Sequence variants of a minibinder against a HotDog ACOT-type domain-containing protein

The target was a HotDog ACOT-type domain-containing protein from an Acidobacteriota bacterium.

Target sequence: MANTGRDQRQMQESYVQMTQLVMPNDTNPYGTLSGGRLMHWIDIAGGISATRHSRQLVVTAAIDHIDFHAPIPEGYIVVLEALVTCSGRSSMEVKVDVAGEDPVTGKTSHTTTARLVYVAVENGVPVEVPDLIPTTPDEEATHERALYRRELRTEERGKAES

Starting binder sequence: SNAEELQAALLRAFREKLRDLYATADRISEHNQAHPDRRQVLRGRLDITFTPVIDPRSGREILELSSSSVIRVVPDPPN

Modelled complex:
């Protein structure tokens, strides 16, 4: 393994748990959490995760497929968990898992997984981020799946151009 | 400072681009709740280009941010 002077950071250091309560001002006319509000919370959690990995200002570069499948009613608890799953030179892919929790019963259900790309910047210039180090078999599997998804996106763009 | 001003402008530009994504997310979420058998999904990409330019006030090279967004609404695959 060649360490060419890049800093290293363990994957777990990027872990974020963010907890929100769905307030009346967060809802759409159906009385459930608005999609725009949820996306904003996802981006905040993902941005914090990317910041913990890079210790730099980060900007959102891409937001992958997001499914607003399971509406979350007013008064529910929303738990967002974010983790940097792979990195390039200045870029970081972050996975954000979202769950809704019934405050009366405590029953939780997964509502969506979002994947975002952040770029670290300093003085408006993309800057190098540390190498990402998975340290458990589960983290290694997560990292390998993220690399595979990134490869598929590159192949998909290549096919569209041809 | 110039660095602080550049970073603030960068953050503002990105938040303005994200505004359209948040509005689209609102529309898709409401659509999916009203039509659960014809669900849509959001895909978003913010393309960011940093271009070196000469700051006319200082004569120094600075980066100019150029950004665009591509927001797509696609049908969710069938069950």
């Amino acid at each position: 393994m060649a360490n060419t002077g890049r800093d290293q950071r363990q994957m777990q250091e990027s872990y974020v748990q963010m907890t929100q309560l769905v307030m009346p001002n967060d809802t759409n006319p159906y009385g459930t959490l608005s999609g725009g509000r949820l996306m904003h919370w996802i981006d905040i959690a993902g941005g914090i995760s990317a910041t913990r990995h890079s210790r730099q200002l980060v900007v959102t570069a891409a937001i992958d497929h997001i499914d607003f499948h399971a509406p979350i009613p007013e008064g529910y608890i929303v738990v967002l968990e974010a983790l940097v799953t792979c990195s390039g030179r200045s870029s970081m892919e972050v996975k954000v898992d979202v769950a809704g929790e019934d405050p009366v019963t405590g029953k939780t259900s997964h509502t969506t997984t979002a994947r975002l790309v952040y770029v670290a910047v300093e003085n408006g210039v993309p800057v190098e981020v540390p190498d990402l180090i998975p340290t458990t078999p589960d983290e290694e599997a997560t990292h390998e799946r993220a690399l595979y998804r990134r490869e598929l996106r590159t192949e998909e763009r290549g096919k569209a151009e041809s | 400072s110039n660095a602080e001003e550049l970073q603030a402008a960068l953050l503002r530009a990105f938040r303005e681009k994200l505004r359209d994504l948040y509005a689209t997310a609102d529309r898709i979420s409401e659509h999916n709740q009203a039509h659960p058998d014809r669900r849509q999904v959001l895909r978003g990409r913010l393309d960011i280009t940093f271009t070196p330019v000469i700051d006319p006030r200082s004569g120094r090279e600075i980066l100019e941010l150029s950004s665009s967004s591509v927001i797509r609404v696609v049908p969710d695959p069938p069950n």

All structures and binding effects described here were computed rather than measured, and would need to be confirmed by experiment.

For Q to S at position 33 with L to N at position 63, predicted binding was lower than for the starting design, which remained the reference. Binder Q33, on the helix, had hydrogen-bonded to target T32 and rested against target Y30 and P71, while binder L63, on the second strand, had touched target V125. The variant could not be placed reliably on the target. Shorter reach at 33 or lost hydrophobic contact at 63 may have been responsible.

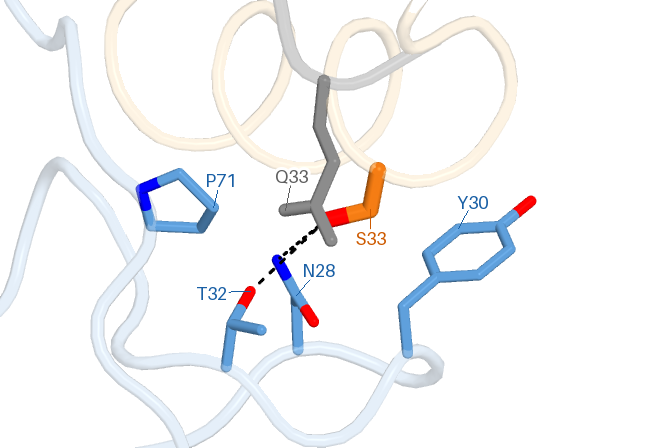
Q to S at binder position 33, with the old side chain in gray, the new one in orange and target N28, Y30, T32 and P71 in blue. Throughout, dashed lines are the polar contacts of just the one model drawn; the text counts only contacts that most of the models share.

With R to L at position 45, the binder was predicted to hold the target about as firmly. The arginine, on the first strand, had only grazed target A61 and A62, whereas leucine settled against A62. Although leucine is a reasonable partner for an alanine methyl group, this small contact brought no evident benefit, and the edit was not kept.

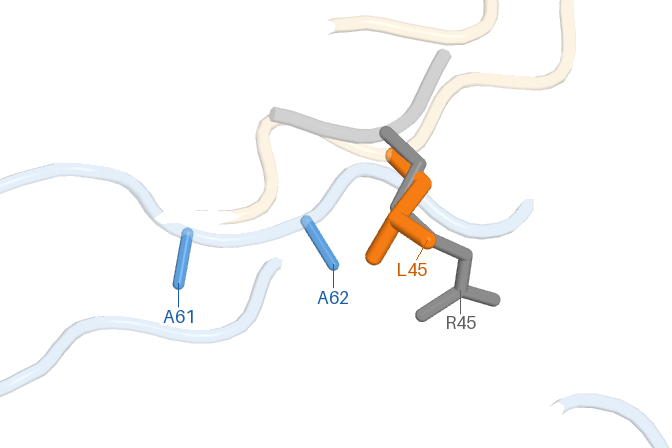
R to L at binder position 45, beside target A61 and A62.

The binder bearing Y to F at position 22 and I to V at position 48 performed like the reference in the predictions and did not replace it. On the helix, F22 stayed against target M39 and H40 but gave up the tyrosine's contact with G36 and its hydrogen bond to D43. On the first strand, V48 lost a marginal contact with target V59. The ring at 22 thus appeared to matter more than its hydroxyl.

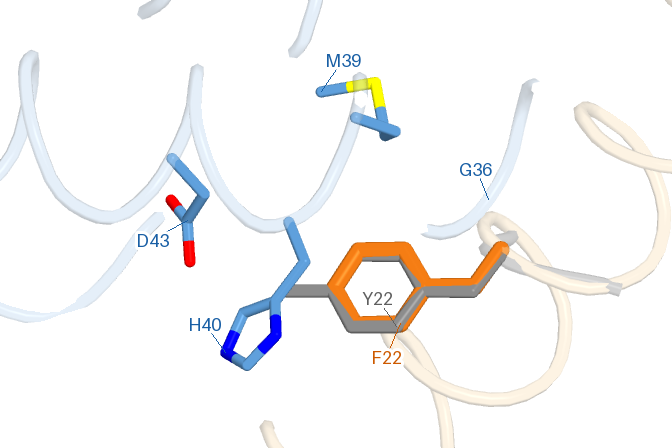
Y to F at binder position 22, with target G36, M39, H40 and D43.

The computed binding call for E to R at position 30 was a loss, and the glutamate was retained. From the binder helix, E30 had lain against N28 and Y30 in a target loop. Arginine reversed the charge and lengthened the side chain, either of which may have suited that loop poorly, but the modelled complex was too uncertain to show new contacts.

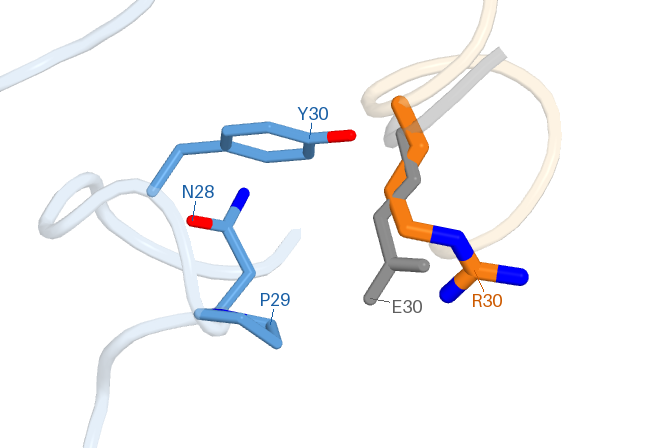
E to R at binder position 30, near target N28, P29 and Y30.

For R to K at position 43, predicted binding was steady, leaving the reference unchanged. The arginine, on the first strand, had formed a salt bridge with target D64, while lysine only brushed target I63, D64 and H65. The bridge from binder R39 to target D67 also disappeared, suggesting that neither ion pair contributed much net binding in the model.

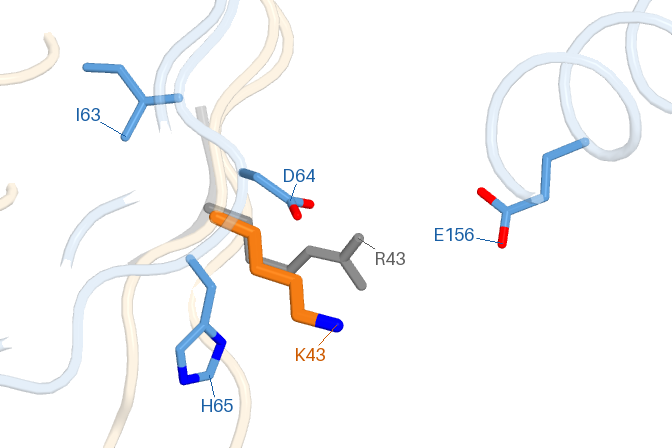
R to K at binder position 43, with target I63, D64, H65 and E156.

With F to V at position 14 and R to S at position 43, the binder was predicted to hold the target far more firmly, and this variant became the reference. On the helix, the smaller V14 preserved the hydrophobic contact with target V59. S43 lay against target D64 in place of the salt bridge. Binder L10 gained contact with target G124, and binder R39 lost its bridge to target D67. Less bulk may have let the helix and strand seat more comfortably, although the share due to each edit was unresolved.

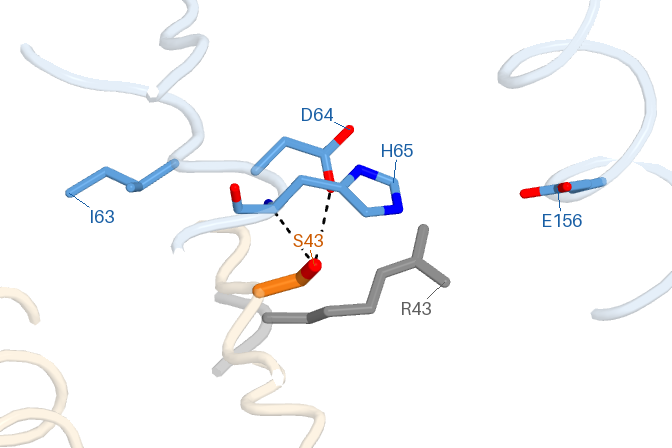
R to S at binder position 43, with target I63, D64, H65 and E156.

The binder bearing S to K at position 43 underperformed the new reference in predicted binding, so serine stayed. Lysine touched target H65 rather than D64, and binder L10 lost its contact with target G124. Because V14 was unchanged, this comparison isolated a preference for serine over lysine. A small polar residue apparently fitted here better than a long cation, despite the nearby acid.

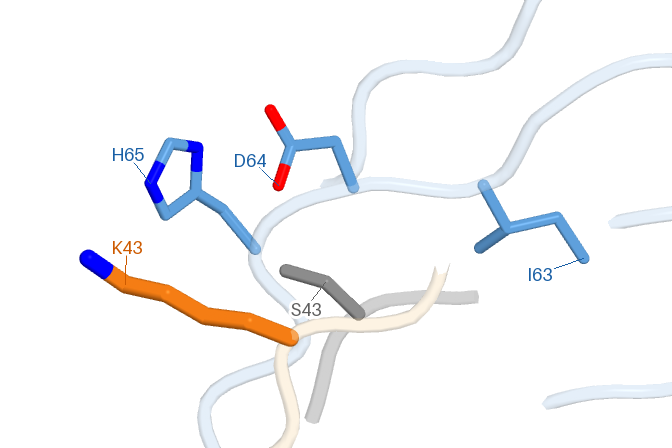
S to K at binder position 43, beside target I63, D64 and H65.

The computed call for Y to F at position 22, made alone, was no change, and the edit was not adopted. Phenylalanine contacted target G36, M39 and H40 but could not hydrogen-bond to D43. Binder D26 also lost a hydrogen bond to the backbone of target G35. A hydroxyl must shed water to bond across an interface, which may explain why removing it cost so little.

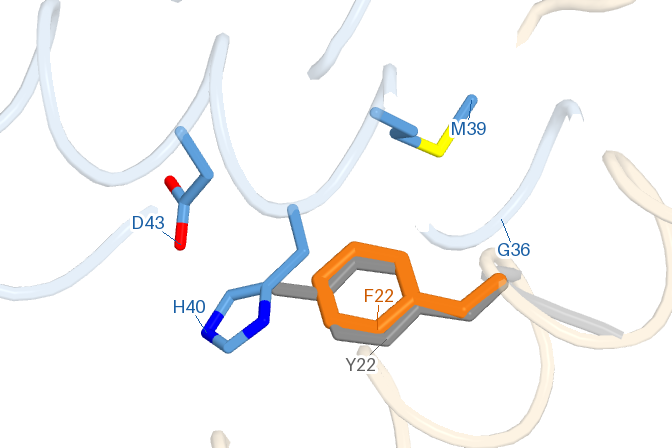
Y to F at binder position 22, among target G36, M39, H40 and D43.

For F to L at position 50 with D to A at position 76, predicted binding was higher, and both edits were carried forward. On the first strand, L50 met target V125, whereas phenylalanine had lain against G124 and P126. In a binder loop, A76 removed a negative charge close to target D67. Binder R39 regained its salt bridge to D67 and binder N32 bonded to the backbone of target F68, although binder I28 and L42 lost contact with F68. Relief of charge repulsion was a plausible cause, but could not be separated from the change at 50.

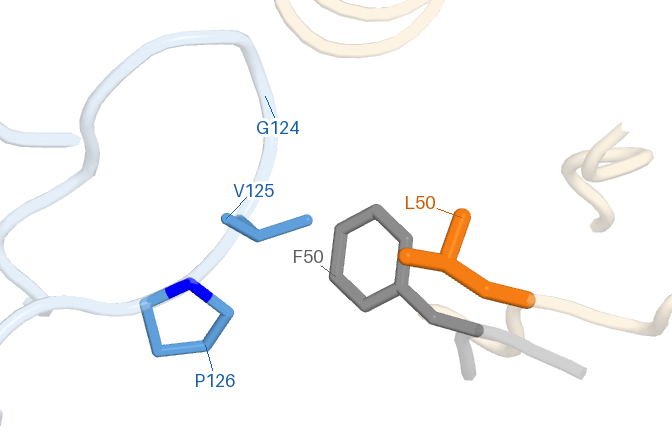
F to L at binder position 50, beside target G124, V125 and P126.

With Y to F at position 22 and H to N at position 35, the modelled binder held the target about as firmly, and neither edit was kept. F22 preserved the contacts with target G36, M39 and H40, again without the bond to D43. Binder position 35, in a loop, made no persistent contact with either side chain, consistent with its tolerance of the change.

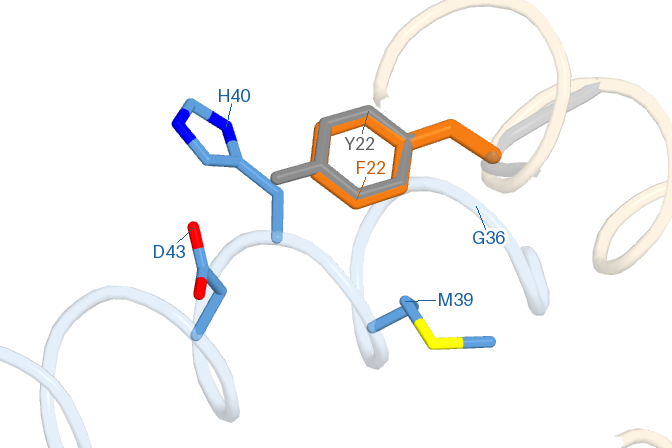
Y to F at binder position 22, near target G36, M39, H40 and D43.

The binder bearing A to R at position 3 and Q to F at position 7 was predicted to underperform the reference and was set aside. Near the start of the helix, R3 lost the alanine's contact with target N123. F7 still touched target L57, N123 and G124, but lacked the amide through which glutamine had bonded to the N123 and G124 backbone. Binder L6 and L10 also lost contacts with target G124 and V121, respectively. The two edits together probably loosened this end of the helix from the target loop.

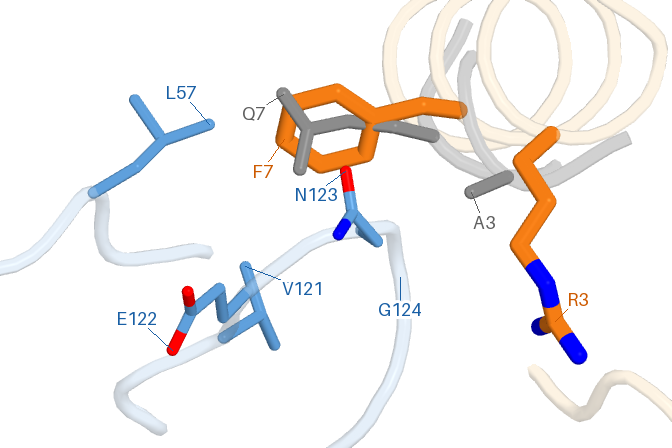
A to R at binder position 3 and Q to F at position 7, with target L57 and V121 to G124.

The computed binding call for S to Y at position 43 with G to I at position 44 was a loss, and the reference stood. In that reference, S43 hydrogen-bonded to target D64 and the H65 backbone; tyrosine touched both residues without those bonds. I44 kept the backbone pairing with target I63 and added packing there, but binder L42 lost its backbone bond to target H65, and binder Y22 its bond to target D43. The combined bulk seemed to disturb the pairing of binder and target strands.

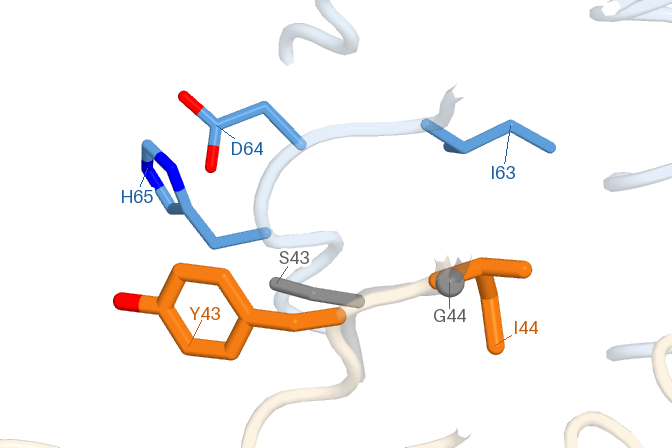
S to Y at binder position 43 and G to I at position 44, with target I63, D64 and H65.

For N to I at position 32 with A to I at position 34, predicted binding was far lower, and both edits were dropped. Near the end of the helix, N32 had hydrogen-bonded to the backbone of target F68, and A34 had only skimmed target Y30. No dependable placement emerged for the variant. An isoleucine side chain cannot make that bond, and two branched residues may have crowded the helix end, but neither explanation was isolated.

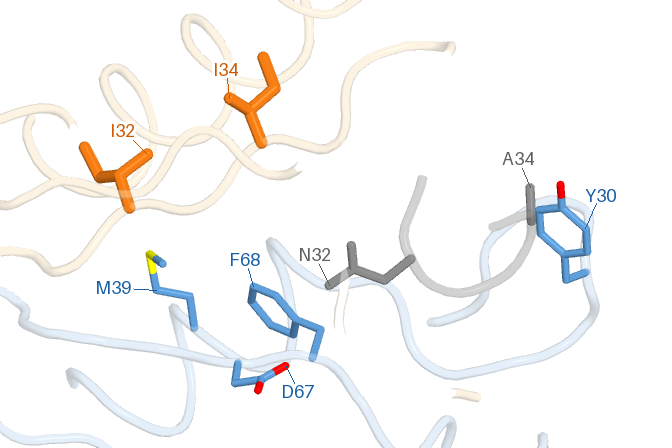
N to I at binder position 32 and A to I at position 34, laid onto the reference pose, with target Y30, M39, D67 and F68.

With A to L at position 25, the binder was predicted to hold the target less firmly, so alanine was retained. This helix residue had nestled against target G35, M39 and F68. Leucine also reached I66, but the binder shifted. Binder E30, Q33 and A34 gained contacts at one end of the helix, while at the other L6 parted from target G124 and L10 from target V59 and V121. The site apparently had too little room for leucine.

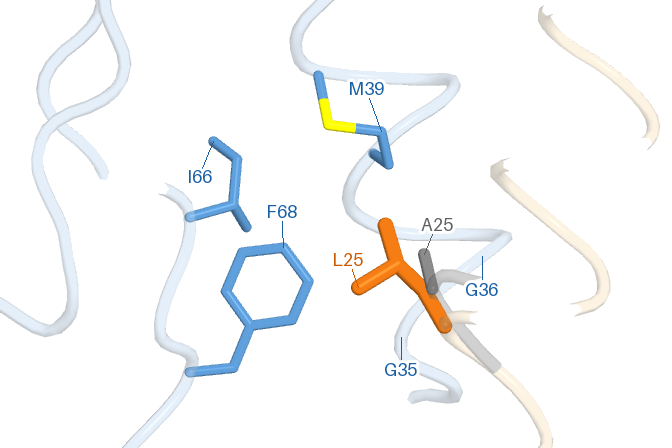
A to L at binder position 25, among target G35, G36, M39, I66 and F68.

The binder bearing K to F at position 17 outperformed the reference in predicted binding and replaced it. Lysine had made no lasting contact from the helix, and phenylalanine only lightly touched target T60 and A61. Binder V41 and L42 gained contact with target I66, and binder S43 with target D64, while binder Q7 and L11 parted from target L57. The direct contacts did not explain the gain; the ring may have altered how the helix and strand sat together.

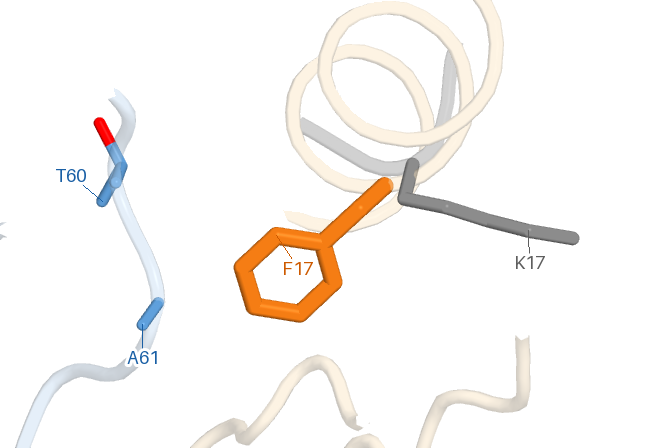
K to F at binder position 17, near target T60 and A61.

The computed call for Y to F at position 22 with E to R at position 64 was no change, and the reference was kept. F22 again lay against target M39 and H40 without bonding to D43. Binder position 64, on the second strand, had no stable target contact before or after, which probably explained why a charge reversal was tolerated there.

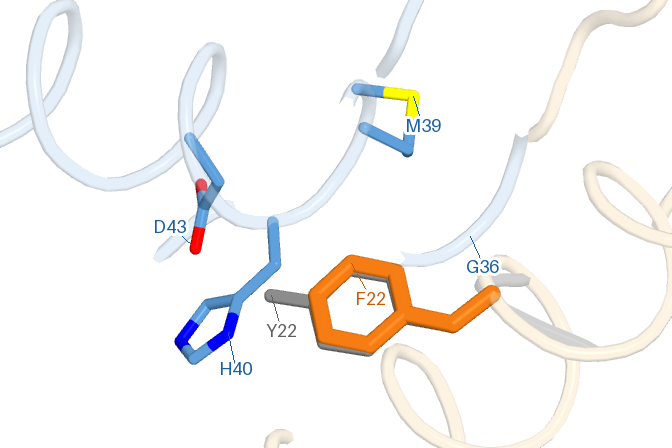
Y to F at binder position 22, beside target G36, M39, H40 and D43.

For D to A at position 20 with Y to F at position 22, predicted binding was steady, and neither helix edit was carried forward. Position 20 did not consistently engage the target as aspartate or alanine. F22 maintained the ring contacts with target M39 and H40, and the bond to target D43 once more appeared dispensable.

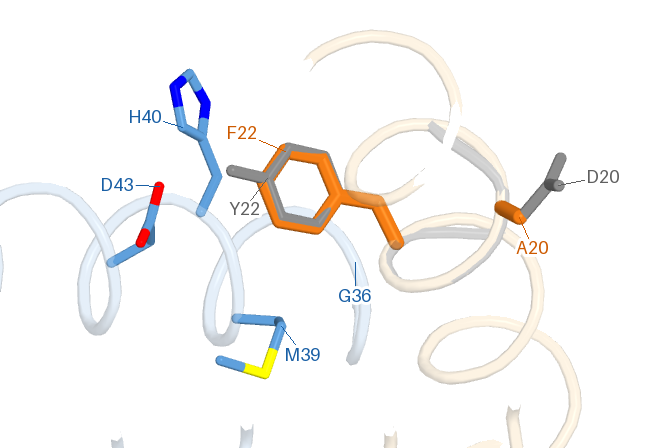
D to A at binder position 20 and Y to F at position 22, with target G36, M39, H40 and D43.

With Q to E at position 33, the binder was predicted to hold the target about as firmly, and glutamine stayed. Glutamate, similar in size and shape, preserved the hydrogen bond to target T32 and the contacts with Y30 and P71, and added a bond to target N28. Reach and hydrogen bonding therefore seemed more relevant than charge at this helix position.

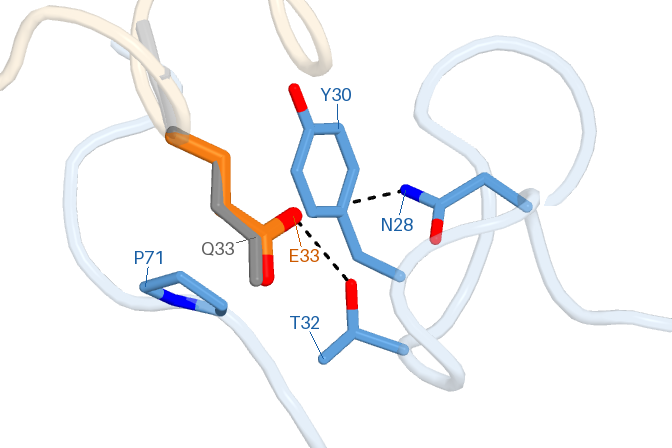
Q to E at binder position 33, with target N28, Y30, T32 and P71.

The best design overall carried F to V at position 14, K to F at position 17, R to S at position 43, F to L at position 50 and D to A at position 76. Its predicted binding was far better than that of the starting design, and its interface was modelled with confidence.

Final binder sequence: SNAEELQAALLRAVREFLRDLYATADRISEHNQAHPDRRQVLSGRLDITLTPVIDPRSGREILELSSSSVIRVVPAPPN

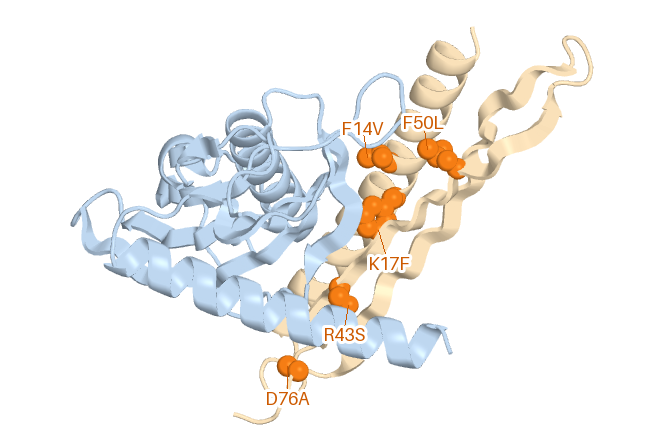
The final complex, with the target in pale blue, the binder in pale orange and side chains that differ from the start as orange spheres.

The predictions favored a binder that laid a helix across this target and paired a strand with target residues A61 to I66. On the helix, the favored pattern was a hydrogen-bonding Q7 at the backbone of target N123 and G124, aliphatic L10 and V14 against target V59, and phenylalanine over lysine at 17. Either tyrosine or phenylalanine served at 22 against target M39 and H40, with a small alanine at 25. Polar binder residues D26, S29, E30, N32 and Q33 met the target around N28 to G36 and F68, and glutamate served equally at 33. On the strand, binder L42, G44 and L46 supplied the backbone bonds, with a small polar serine preferred at 43. Leucine at 50, against target V125, and an uncharged residue at 76, near target D67, were favored as a pair.

The predictions disfavored leucine at binder position 25, arginine at 30, lysine in place of serine at 43 and combined bulk at 43 and 44. They also went against paired edits that removed the hydrogen-bonding side chains at 7 or 32, or shortened that at 33, though the partner edits may have contributed. Added contacts or salt bridges alone did not reliably improve predicted binding, which appeared to depend more on side chains that let the helix and strand sit against the target together.